# Substitutions in an antibody Fv directed at a bacterial SH3 domain-containing protein

A surface that mixes exposed aromatic rings with acidic side chains poses a chemical problem: a binder must cover the rings without burying carboxylates that lack a polar partner. The site examined here, on an SH3 domain-containing protein from Gammaproteobacteria, was of this kind. Nothing was tested experimentally; all structures and effects on binding were model predictions.

Target sequence: MKKQLIVIKRHISEYPNPIHFSAGDLLTVGEKYVGDEGWHNWYLCSFNGLSGWVPKQIIELISETTGIAKENYSALELNVETQEHVIGYKETNGWVWCKKLDTGEQGWIPVSNLKEI

Starting Fv: VH: EVQLVQSGAEVKKPGASVKVSCKASGYTFTDTSIHWVRQAPGQGLEWIGGIFLSSGKTYYRRKFQGRVTMTADTSTSTVYMELSSLRSEDTAVYYCARTARGAFKPTFLFAYWGQGTLVTVSS VL: DVQVTQSPSSLSASVGDRVTITCRSSQSLLYRNVIYLLSWYLHKPGKAPQLLIYDVKFRASGVPDRFSGSGSGTDFTLTISSLQPEDFATYYCLQASLSSWTFGQGTKVEIK

Residues were numbered sequentially along each chain, rather than by an antibody convention. Each variant was compared with its parent, the best design up to that point.

1. Heavy-chain R101P/K105S was combined with light-chain R32S. In CDR-H3, R101 had touched target P110 and made a backbone hydrogen bond to target E14, while K105 met target Y15 and S51. In CDR-L1, R32 had formed a salt bridge with target E31 and touched target L44. Predicted affinity fell. Heavy-chain P101 and S105 remained against the target without their predecessors' hydrogen bonds, and light-chain S32 bonded to the backbone of target E31. The lost polar pairings may have mattered, but their effects were not separated.

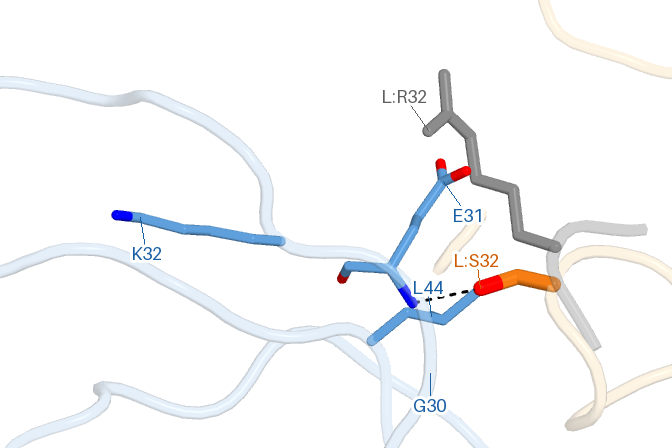
Light-chain R32S (old side chain gray, new orange) is shown with target E31 and L44 (blue). Throughout, dashed lines are the polar contacts of just the one model drawn; the discussion ignores those that don't recur across predictions.

2. Heavy-chain S54G removed the side chain of a CDR-H2 serine that had hydrogen-bonded to target E37. The substitution was predicted to be neutral. Glycine made no persistent contact, suggesting that the bond had contributed little.

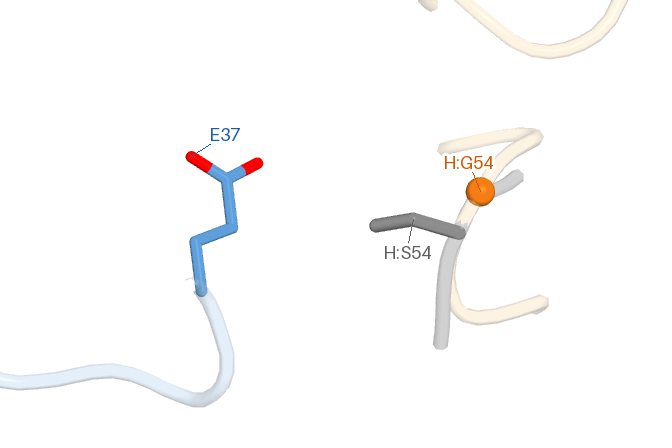
Heavy-chain S54G is shown beside target E37.

3. Heavy-chain R98H/K105M accompanied light-chain S61N. In the heavy chain, R98 had formed a salt bridge with target E14, and K105 had met target Y15 and S51; light-chain S61, in CDR-L2, had no lasting contact. The variant ranked lower. The histidine lost the salt bridge, and the methionine lay against target Y15 and P18 without bonding to S51. New hydrogen bonds from light-chain N61 to the target S13 backbone and from heavy-chain Y112 to target E14 apparently did not compensate. Loss of the charge pair was a plausible cause, although it was not isolated.

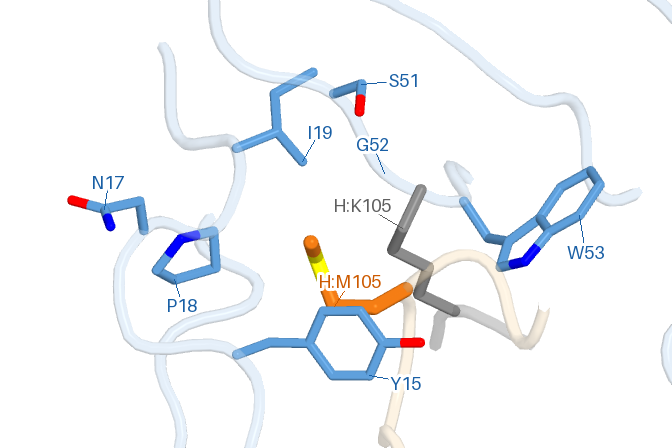
Heavy-chain K105M is shown with target Y15, P18 and S51.

4. Heavy-chain A100P/R101S/G102S altered a CDR-H3 stretch in which R101 had contacted target E14 and P110, while its neighbours only grazed target E14, Y15, E77 and W95. Predicted binding was essentially unchanged, and the parent was kept. Backbone bonding to target E14 persisted and heavy-chain S102 bonded to target E77, but heavy-chain A103 lost some packing. Gains and losses may have cancelled.

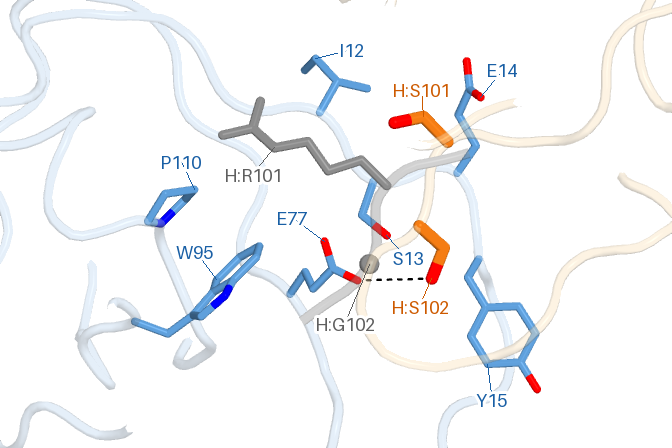
Heavy-chain R101S/G102S is shown with target E14, Y15, E77 and W95.

5. Light-chain Y54W replaced a framework tyrosine that had rested on target Y15 and P16 and hydrogen-bonded to the backbone and side chain of target N17. The change was predicted to be deleterious. Tryptophan retained only the contact with target Y15, probably because its larger ring, lacking the hydroxyl, could not reproduce that polar geometry.

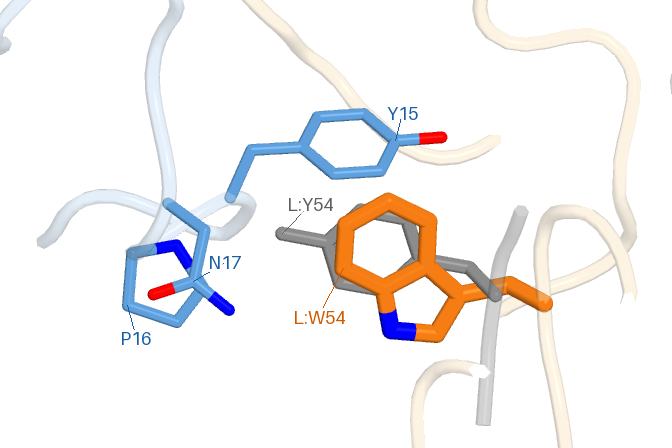
Light-chain Y54W is shown with target Y15, P16 and N17.

6. Heavy-chain A103W/F104V/K105I changed the tip of CDR-H3. There, A103 had touched target E77, W95 and W108; F104 had nestled among target W39, W42, A75, T92 and W108; and K105 had met target Y15 and S51. Predicted binding was weaker. The tryptophan reached target A75 and T92, and the isoleucine touched target Y15 and W53. The valine, however, kept only target W42 and lost a backbone bond to target W53. Removing the phenyl ring from this aromatic cluster may have outweighed the gains.

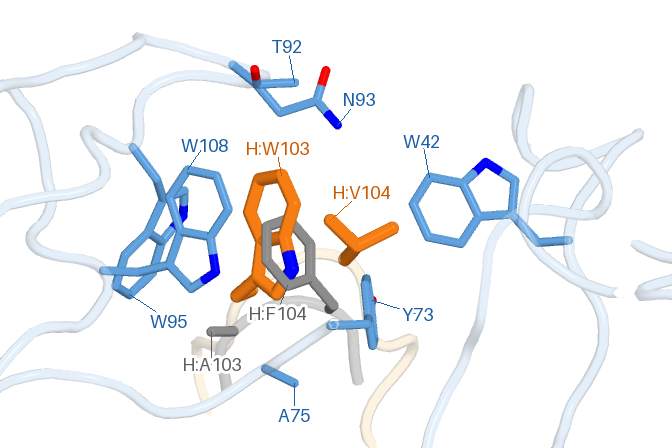
Heavy-chain A103W/F104V is shown with target W42, A75, W95 and W108.

7. Light-chain V34T placed a hydroxyl where a CDR-L1 valine had leaned against target L44, C45 and S46. The substitution was expected to hurt. Threonine made a backbone hydrogen bond to target S46 but packed only against L44, and heavy-chain F104 lost contact with target T92. Because valine and threonine are similar in size, this strand appeared to prefer a nonpolar neighbour.

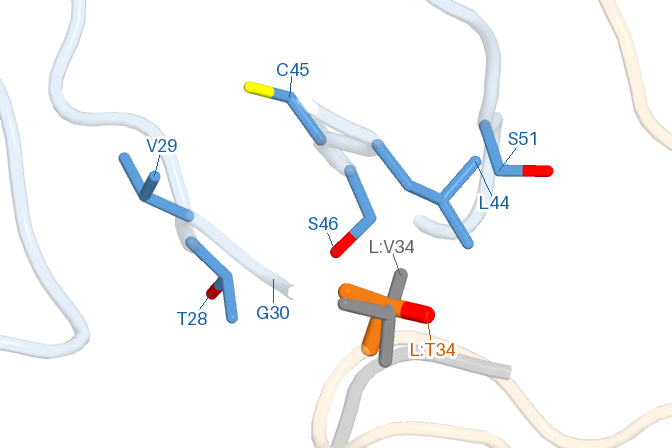
Light-chain V34T is shown with target L44, C45 and S46.

8. Heavy-chain A103P/F110L was paired with light-chain Y31D. In CDR-H3, A103 had contacted target E77, W95 and W108, whereas F110 had no stable target contact; light-chain Y31, in CDR-L1, had touched target L44. Predicted affinity rose sharply, and the variant became the parent. The Fv shifted on the target, with heavy-chain P103 against target A75, E77 and W95 and its backbone bonded to W95. Neither of the other new residues engaged the target steadily, but heavy-chain A100, K105 and F108 gained packing against target E14, Y33 and L44, respectively. Proline may have restrained the loop in a better-fitting shape, although indirect effects of the other substitutions could not be excluded.

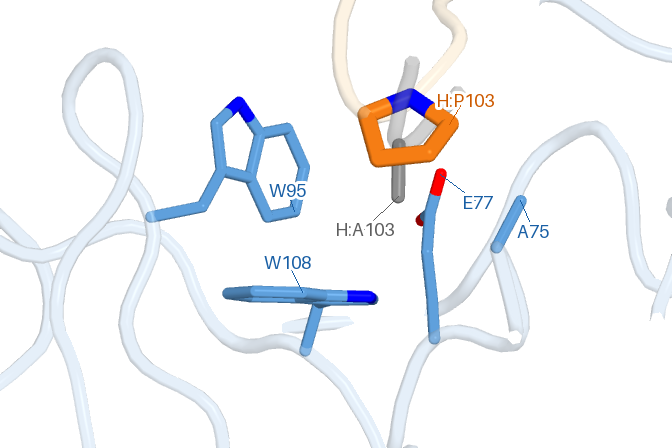
Heavy-chain A103P is shown with target A75, E77, W95 and W108.

9. Heavy-chain S55Y/A100R was combined with light-chain F58N. Heavy-chain S55, in CDR-H2, had brushed target G35 to E37, and heavy-chain A100 had touched target E14. Light-chain F58, in CDR-L2, had covered target N17 and L50. The variant ranked far lower. The tyrosine reached target Y33 and the arginine engaged target E14 and Y15, while the asparagine bonded to target N17 but gave up L50. Light-chain Y54 also lost a hydrogen bond to target N17. Disruption of this light-chain patch was one possible explanation, and added heavy-chain bulk was another.

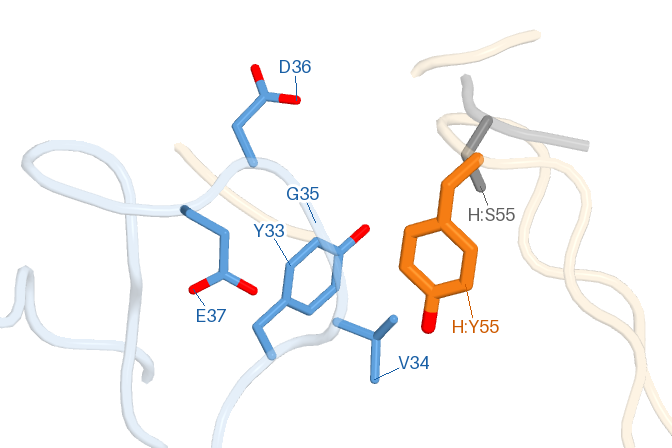
Heavy-chain S55Y is shown with target Y33, G35, D36 and E37.

10. Heavy-chain K105P replaced a lysine that, in the shifted pose, had lain against target Y33, W42 and W53. The substitution was predicted to be beneficial and was carried forward. Proline kept those contacts, added target W39 and made a backbone hydrogen bond to target W53. CDR-H2 gained contacts with target Y33 and D36, although heavy-chain P103 and F104 lost some of theirs. A compact, rigid ring probably suited these aromatic surroundings better than a flexible, charged chain.

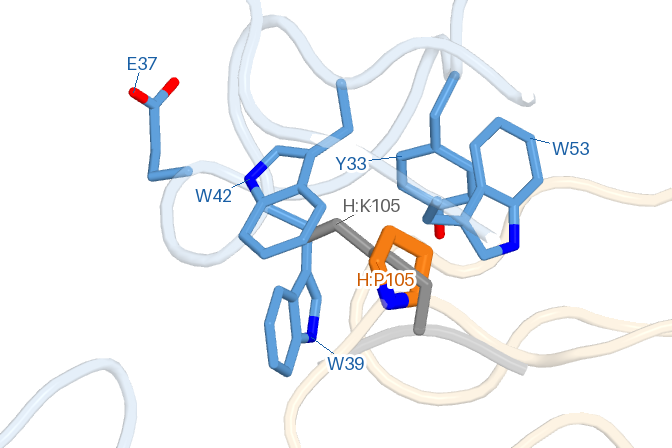
Heavy-chain K105P is shown with target Y33, W39, W42 and W53.

11. Heavy-chain R101I replaced an arginine that now touched target W95 and bonded through its backbone to target E14. Predicted affinity stayed about level, and the parent was retained. Isoleucine preserved only the backbone bond, and heavy-chain Y112 lost its hydrogen bond to target E14. As in variant 4, the arginine side chain appeared dispensable.

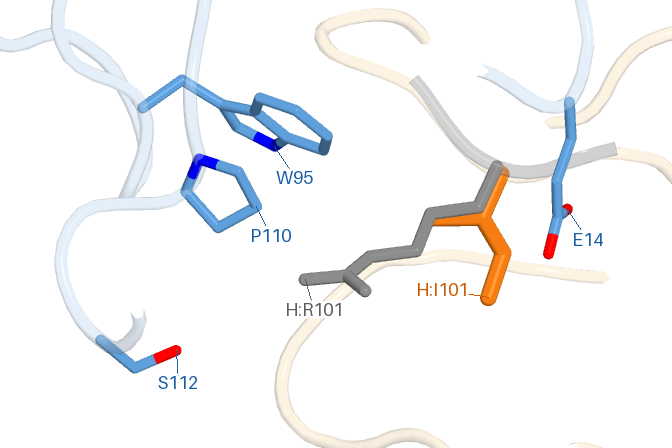
Heavy-chain R101I is shown with target E14, W95 and P110.

12. Heavy-chain S54E introduced an acid where serine had, in this parent, hydrogen-bonded to target D36. The variant ranked alongside the parent and was not adopted. Glutamate instead touched target E37 and W39; exposure to solvent may have softened any repulsion from this acidic loop.

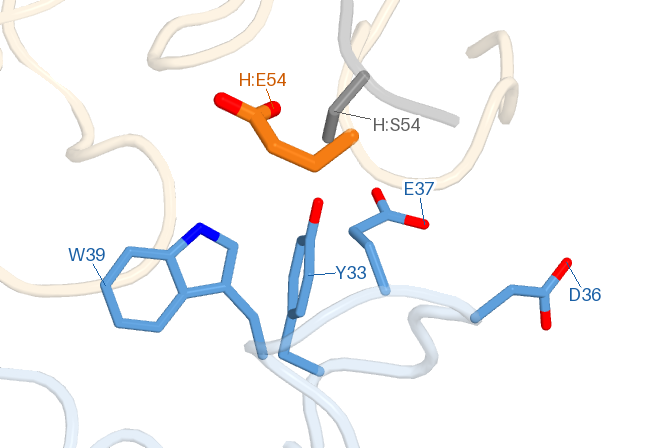
Heavy-chain S54E is shown with target D36, E37 and W39.

13. Heavy-chain R101S/P103F/F104D again altered CDR-H3. The arginine had contacted target E14 and W95, the proline target E77, W95 and W108, and the phenylalanine target Y15, W53 and A75. The combination was predicted to be deleterious. Heavy-chain S101 kept the backbone bond and F103 packed broadly, but heavy-chain D104 lay against target W42 and W53, close to the like charge of target E77. Repulsion and the cost of desolvating a carboxylate were likely contributors, possibly with the loss of proline's rigidity.

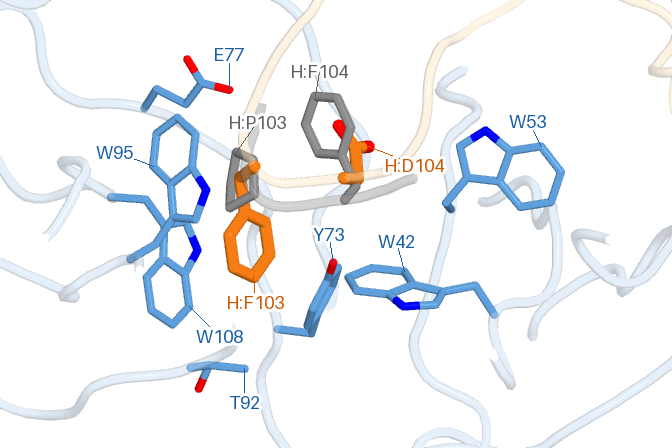
Heavy-chain P103F/F104D is shown with target W42, W53, E77 and W95.

14. Heavy-chain S54Y put an aromatic ring in place of the serine bonded to target D36. The effect was predicted to be neutral, leaving the parent in place. Tyrosine lay along target D36, E37 and G38 without that bond. Together with the glycine and glutamate variants, this suggested a permissive position.

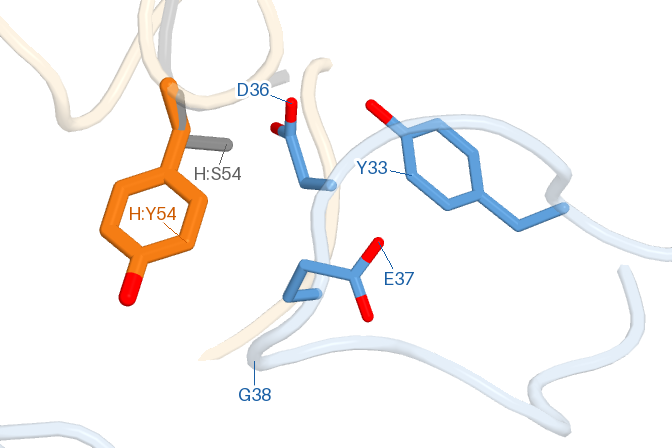
Heavy-chain S54Y is shown with target D36, E37 and G38.

The best design was variant 10, which carried heavy-chain A103P/K105P/F110L and light-chain Y31D. Its predicted binding was far stronger than that of the starting Fv.

Final Fv: VH: EVQLVQSGAEVKKPGASVKVSCKASGYTFTDTSIHWVRQAPGQGLEWIGGIFLSSGKTYYRRKFQGRVTMTADTSTSTVYMELSSLRSEDTAVYYCARTARGPFPPTFLLAYWGQGTLVTVSS VL: DVQVTQSPSSLSASVGDRVTITCRSSQSLLDRNVIYLLSWYLHKPGKAPQLLIYDVKFRASGVPDRFSGSGSGTDFTLTISSLQPEDFATYYCLQASLSSWTFGQGTKVEIK

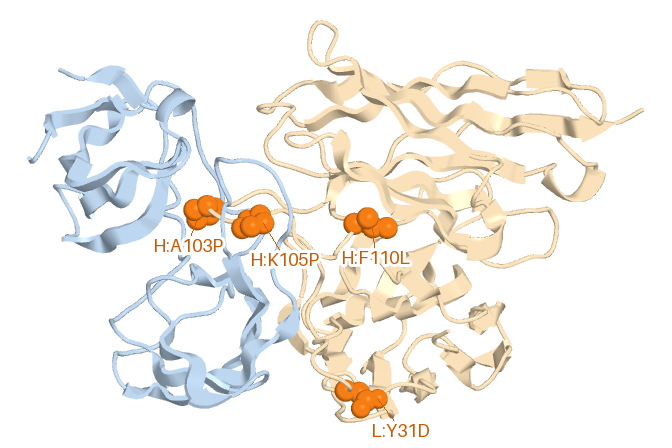
The final complex is shown with the target pale blue, the Fv pale orange and the substituted side chains as orange spheres.

Overall, the predictions favored a rigid, nonpolar CDR-H3 tip, with heavy-chain P103, F104 and P105 set among target Y15, Y33, W39, W42, W53, W95 and W108. Of the retained substitutions, only heavy-chain K105P was evaluated alone. Around this core, the predictions favored light-chain tyrosine 54 for hydrogen bonding to target N17, and nonpolar valine over threonine at light-chain position 34. Combined variants gave less direct support for a positive charge at heavy-chain position 98, opposite target E14, and an aromatic ring at light-chain position 58, against target L50. Heavy-chain position 54 accepted varied side chains, as did heavy-chain position 101 when its backbone bond survived. The predictions argued against a small or acidic residue at heavy-chain position 104, and against giving up the pairings of heavy-chain R98 and light-chain Y54 for extra contacts elsewhere.